Side-chain swaps in a minibinder against an Actinoplanes lectin

Target, a ricin-type beta-trefoil lectin protein from Actinoplanes (possibly one domain of it): MIVQRHWWNGSSTARFRRDVYIRSDGFQWDVLVQIGGTAGRYRVQECPGRGSALIVADAWRGSNEDWQELEPQAAAG

Starting binder, 80 residues: QKLSEAEFEAEKKRIKELYRKIAEEWVKEVEESEDAEEAAEKIDEELAELDKALGELFFSYYRSLLRRMGMSPEEAAEYA

This is the structural model for those sequences.
Amino acid sequence: MIVQRHWWNGSSTARFRRDVYIRSDGFQWDVLVQIGGTAGRYRVQECPGRGSALIVADAWRGSNEDWQELEPQAAAG
Amino acid sequence: QKLSEAEFEAEKKRIKELYRKIAEEWVKEVEESEDAEEAAEKIDEELAELDKALGELFFSYYRSLLRRMGMSPEEAAEYA
């Protein structure tokens, strides 16, 4: 899976940092949501396509925080 | 069964709002930590149902859209 889109909530406190990723390998799509950085908790939500992944990712970000989009990085493999 | 654009947009909005509500519950449970595993299992079930509904919604909409665009096999053959 390769990261297609990536947002974070801008939190300077690692415990409260939230990240939302849209990932794909060209056939499968999912949304990974994370709290507490890479050492924290996460969930992966499989999506039937890009459109549904966008909806899921938008829902997870909410509207009451200052979400910022980051340049996606290619997965190492 | 055909899905109008208005029906598609309304259902998409409804599903998005349900996802948002569940997402806020999940974040709250993770931050509080006390019952995170139990809350995660319930939330996984709700999310799986929404993910299925969203997939069916998009499939129905794309099928309806292709029909409304009117591209028939005969039209495609004329182009080729």

The site combined nonpolar target side chains, including Ile35, Ile55, Val56 and Trp60, with charged ones such as Arg43 and Asp58. The binder's first helix laid Tyr19, Ala23 and Trp26 on this surface and paired Lys16 and Arg20 with target Asp58. Its second helix contributed Leu47, Leu54 and Phe58, and paired Asp44 with target Arg43. All structures and binding effects described here were predicted by computation, and none was measured.

The first candidate combined p.Arg20Trp and p.Asp44Trp, and its predicted affinity was lower than that of the starting binder. Binder Arg20 and Asp44 had formed salt bridges with target Asp58 and Arg43, respectively. Tryptophan cannot supply either charge, a plausible cause, but the candidate could not be placed reliably enough to read its contacts.

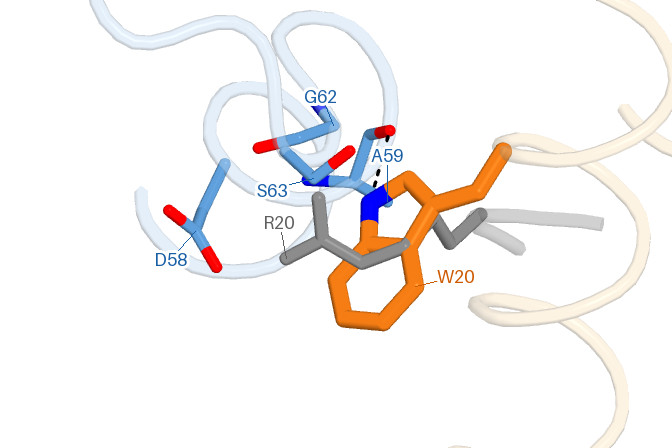
The p.Arg20Trp swap near target Asp58 and Gly62, with the old side chain in gray, the new one in orange and target residues in blue. In every panel, a dashed line is a polar contact in that particular model; only those that persist from model to model count as bonds in the text.

Pairing p.Leu47Ile with p.Leu54Glu was predicted to be damaging. In the parent sequence, meaning the best design so far, Leu47 lay against target Arg43 and Trp60, and Leu54 against target Ser52. The new binding geometry was uncertain. A charge at a packing position may have been costly, though the two swaps could not be separated.

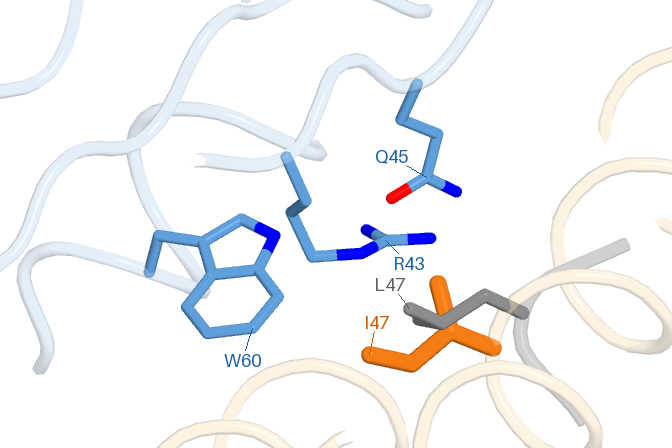
The p.Leu47Ile swap beside target Arg43, Gln45 and Trp60.

With p.Asp51Asn and p.Tyr62Arg, both in the second helix, predicted affinity was much higher. Binder Asp51 had only grazed target Gln45, whereas Asn51 hydrogen-bonded to the backbone of target Glu46. Binder position 62 had no lasting contact before or after. A neutral amide can donate a hydrogen bond and may suit an acidic neighbor better than a carboxylate does, but neither swap was tested alone. Both entered the parent sequence.

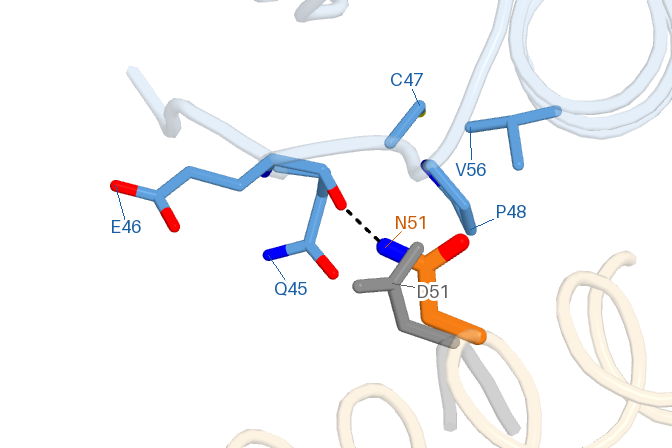
The p.Asp51Asn swap near target Gln45, Glu46 and Pro48.

The next candidate carried p.Tyr19Arg and p.Phe59Leu, and the predicted effect was strongly negative. Binder Tyr19 had hydrogen-bonded to target Gln45 while resting on Val56, Ala59 and Trp60; binder Phe59 had no persistent partner. No dependable pose emerged, so the loss of aromatic packing at position 19 remained only a likely explanation.

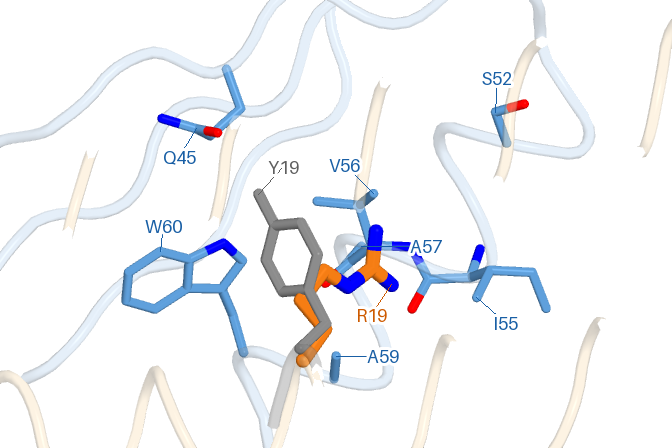
The p.Tyr19Arg swap, overlaid on the parent pose, among target Gln45, Val56, Ala59 and Trp60.

Together, p.Ala23Met and p.Asn51Ser were predicted to be severely damaging. Binder Met23 still met target Trp60, and Ser51 kept the bond to the target Glu46 backbone. Elsewhere, binder Tyr19 gained packing against target Gln45 but lost it against Trp60, and binder Arg20 lost its salt bridge to target Asp58. The longer methionine may have crowded its neighbors on the first helix, although serine could have contributed.

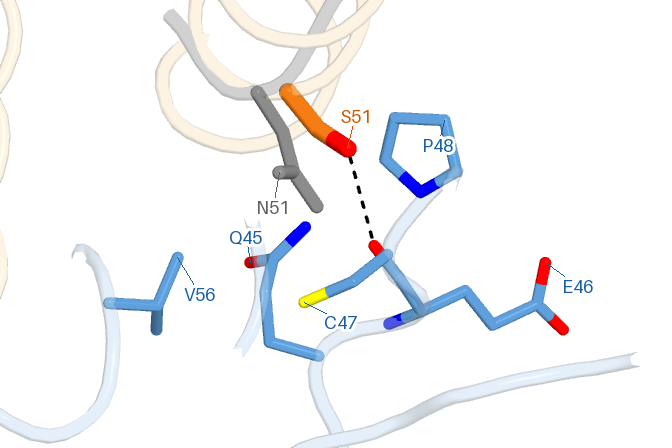
The p.Asn51Ser swap beside target Gln45, Glu46 and Cys47.

Predicted affinity was lower with p.Ile43Lys and p.Leu47Ile. Binder Ile43 had brushed target Arg43, while Lys43 held no stable contact. Binder Leu47 had rested on target Arg43, Gln45 and Trp60, but Ile47 only skimmed the first two. Looser packing, or a positive charge near the target arginine, could have been responsible.

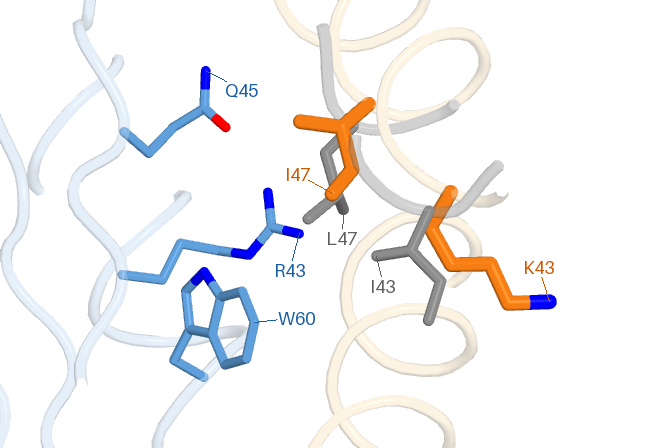
The p.Ile43Lys and p.Leu47Ile swaps with target Arg43, Gln45 and Trp60.

The single swap p.Phe58Tyr had a negative predicted effect. The ring stayed on target Gly51 but exchanged Ile55 for Ser52. Binder Lys16 also lost its packing with target Ala59, as did binder Leu54 with target Ile55. The added hydroxyl may have drawn the ring toward more polar surroundings and disturbed the wider fit.

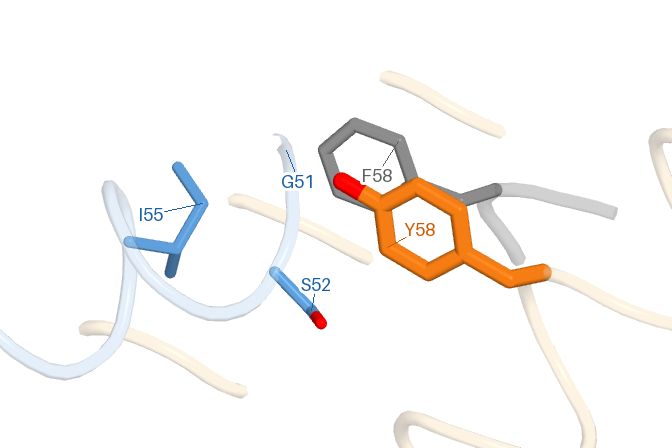
The p.Phe58Tyr swap near target Gly51, Ser52 and Ile55.

A candidate with p.Leu47Ile and p.Asn51Phe had much lower predicted affinity. This time binder Ile47 kept the leucine's partners. Binder Phe51 leaned on target Glu46 without the backbone hydrogen bond, which its ring cannot form. That suggested a poor match for a bulky nonpolar group at position 51, without clearing the isoleucine.

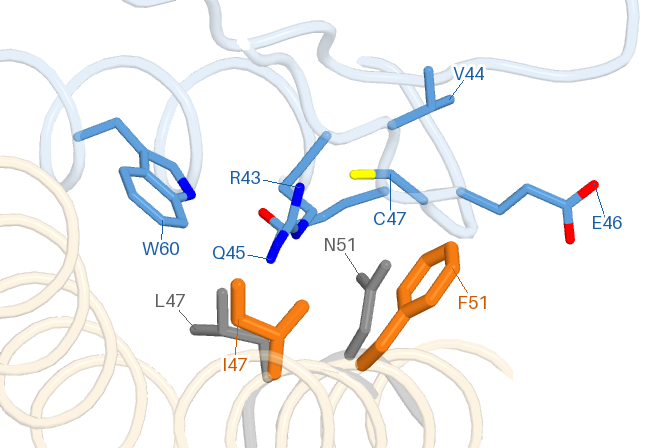
The p.Asn51Phe and p.Leu47Ile swaps near target Arg43, Gln45, Glu46 and Trp60, with the parent overlaid on the candidate's pose.

On its own, p.Leu54Ile was predicted to be damaging. Both isomers touched target Ser52 and Ile55, and binder Asp44 even gained a backbone hydrogen bond with target Arg43. The contacts did not explain this result.

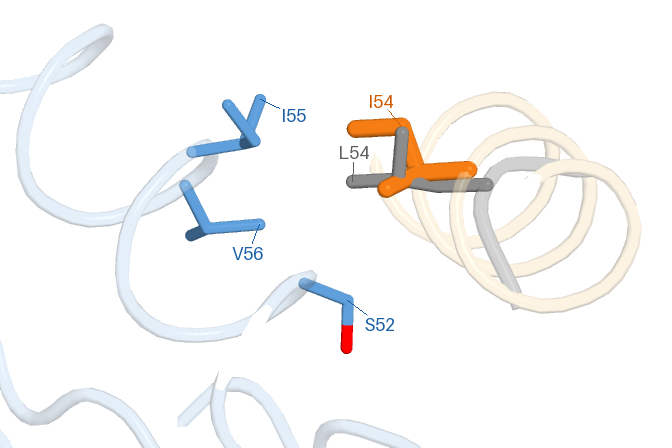
The p.Leu54Ile swap beside target Ser52, Ile55 and Val56.

For p.Arg20Leu, the predicted effect was strongly negative. Binder Arg20 had engaged target Asp58 through both a salt bridge and a hydrogen bond to its backbone, while lying along Ala59 and Gly62. Leucine retained only the contact with target Gly62. This isolated swap suggested that arginine's charge and reach mattered, in keeping with the earlier tryptophan candidate.

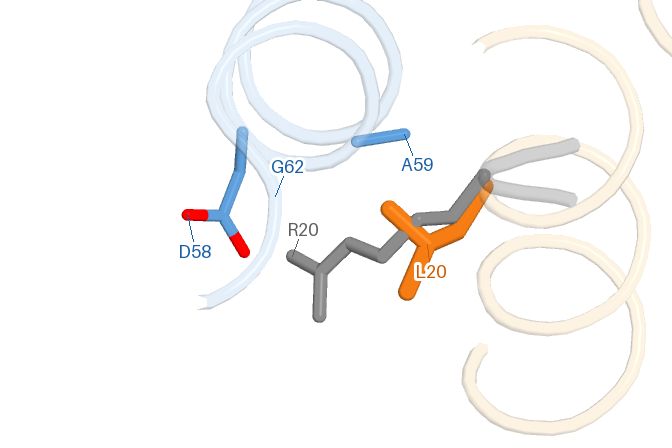
The p.Arg20Leu swap with target Asp58, Ala59 and Gly62.

Introducing p.Phe58Asp left predicted affinity far lower. Binder Phe58 had covered target Gly51 and Ile55, whereas the aspartate scarcely reached Gly51 and Ser52. Binder Asn51 picked up target Cys47, but binder Tyr19 lost its bond to target Gln45 and its packing with Trp60, and binder Arg20 left target Ala59. As with tyrosine, a more polar group seemed a poor substitute for phenylalanine.

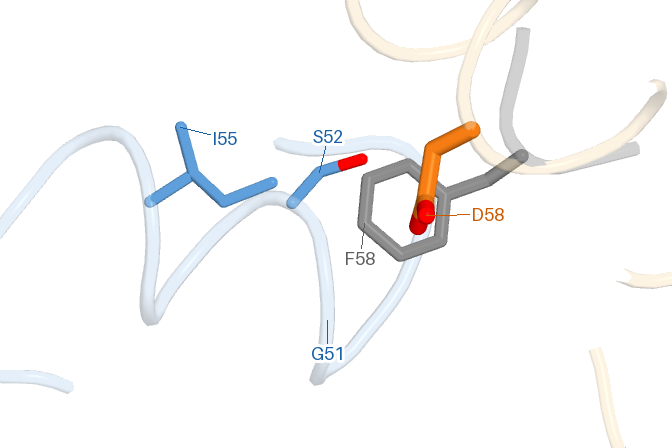
The p.Phe58Asp swap beside target Gly51, Ser52 and Ile55.

At the binder's C-terminus, p.Ala80Val was predicted to be tolerated, with essentially no change. Neither side chain engaged the target consistently, and the parent sequence kept alanine.

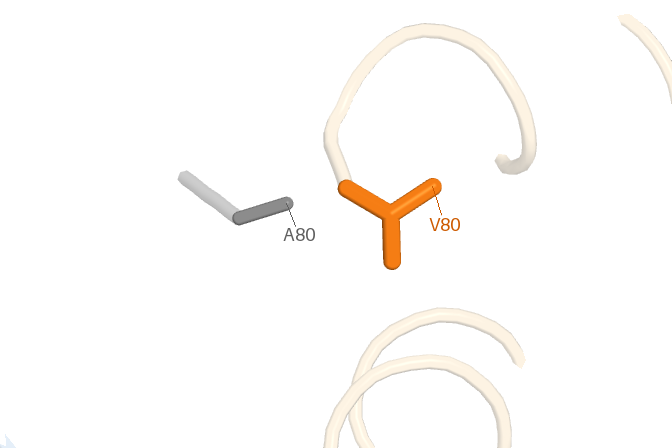
The p.Ala80Val swap, with the parent overlaid on the candidate's pose and no target residue close enough to draw.

Near the N-terminus, p.Lys2Tyr was predicted to be advantageous. This loop position had no lasting target contact with either residue, so the contacts offered no reason for the gain. Tyr2 was carried forward.

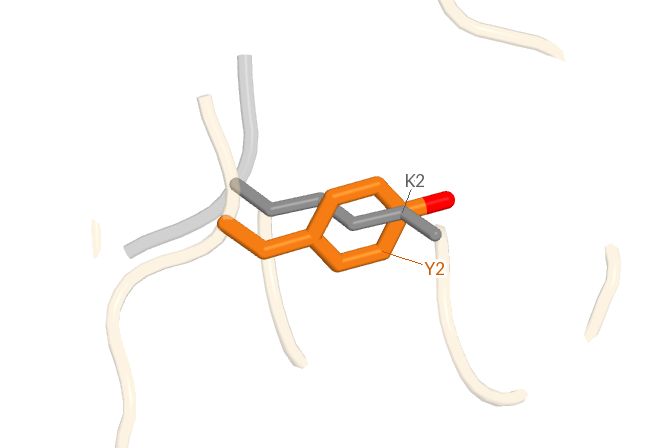
The p.Lys2Tyr swap, with no target residue within drawing range.

The predicted effect of p.Met69Tyr, in the second helix, was negative. Neither residue held on to the target. Binder Asn51, however, switched its hydrogen bond from the target Glu46 backbone to Gln45, and binder Phe58 gained contact with target Ser52. Any cost was presumably indirect.

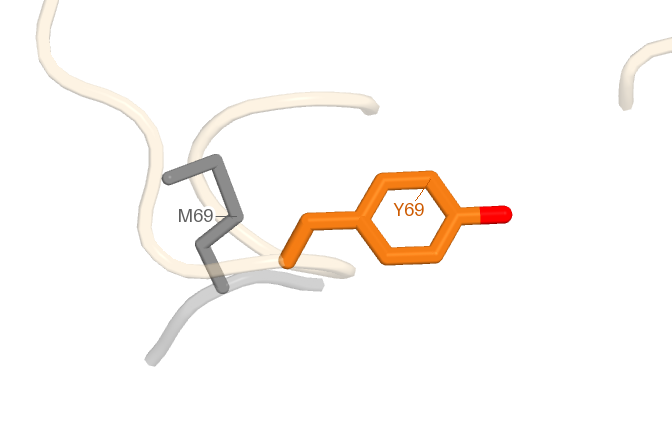
The p.Met69Tyr swap, with the parent overlaid on the candidate's pose and no target residue nearby.

Combining p.Glu29Val and p.Gly55Thr gave higher predicted affinity. Binder position 29 stayed out of steady contact. Binder Gly55 had only grazed target Pro48 and Ser52, while Thr55 settled against Pro48. Binder Tyr19 added hydrogen bonds to target Arg43 and Trp60, and binder Phe58 reached target Ser52. Threonine may have filled a gap left by glycine, though its share was not isolated. Both swaps joined the parent sequence.

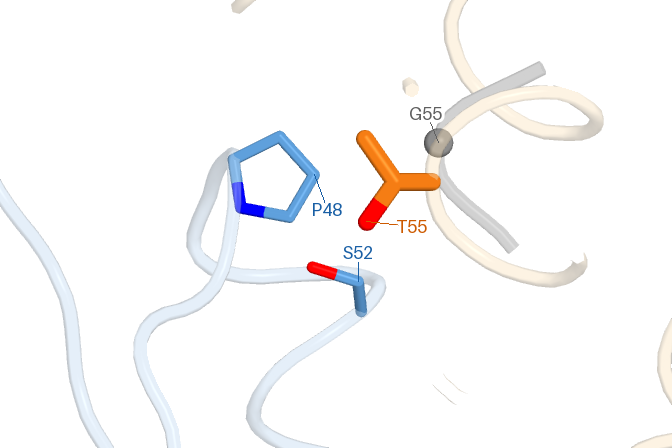
The p.Gly55Thr swap near target Pro48 and Ser52.

The candidate bearing p.Ala23Val and p.Glu37Ile had far lower predicted affinity. Binder Val23 remained on target Trp60, and Ile37 gave up the glutamate's faint contact with target Arg41. Binder Tyr19 lost hydrogen bonds to target Arg43 and Gln45, and binder Arg20 lost its bond to the target Asp58 backbone. New contacts from binder Asn51 to target Gln45 and binder Leu54 to target Ser52 apparently did not compensate. Crowding at position 23 was again plausible, and again confounded by a second swap.

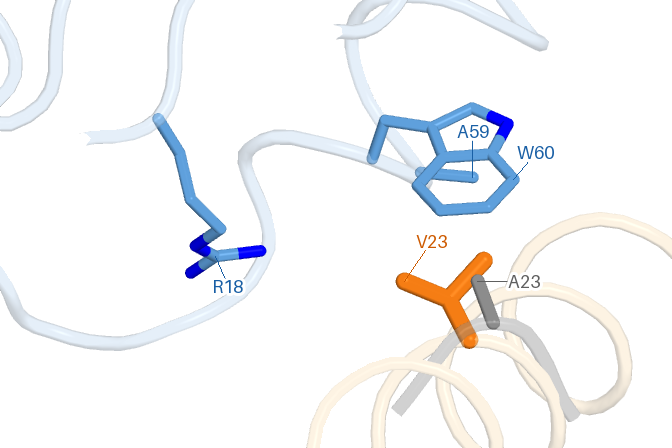
The p.Ala23Val swap among target Arg18, Ala59 and Trp60.

The best design carried p.Lys2Tyr, p.Glu29Val, p.Asp51Asn, p.Gly55Thr and p.Tyr62Arg: QYLSEAEFEAEKKRIKELYRKIAEEWVKVVEESEDAEEAAEKIDEELAELNKALTELFFSYRRSLLRRMGMSPEEAAEYA

Its predicted affinity was much higher than that of the starting binder, and its interface was modelled with confidence. In this model binder Phe59 also lay against target Pro48, and binder Arg62 hydrogen-bonded to that proline's backbone.

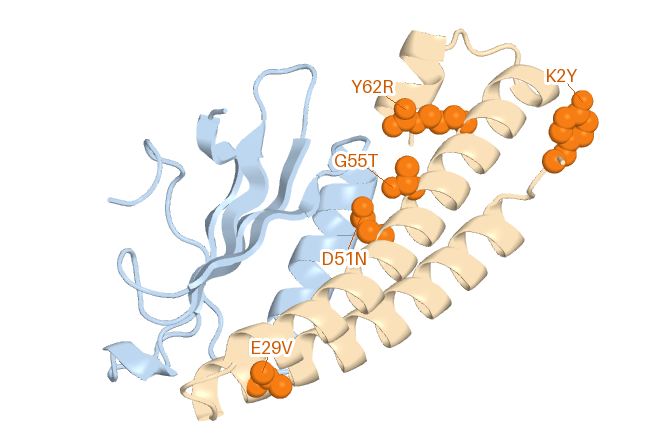
The whole final complex, with the target in pale blue, the binder in pale orange and side chains that differ from the start as orange spheres.

On the binder's first helix, the predictions favored an aromatic able to hydrogen-bond at 19, a long cation at 20 facing target Asp58, and probably a small residue at 23 against target Trp60. Binder Trp26, Val27 and Val30 covered target Ile35 but were never varied. On the second helix, the favored design had an acid at 44 facing target Arg43, leucines at 47 and 54, a neutral amide at 51 for the target Glu46 backbone, threonine at 55 against target Pro48, and phenylalanine at 58. Single swaps argued against leucine at binder position 20, isoleucine at 54, more polar groups at 58 and tyrosine at 69. Paired swaps suggested, less firmly, avoiding extra bulk at 23, isoleucine at 47, a large hydrophobe at 51 and the loss of the ring at 19.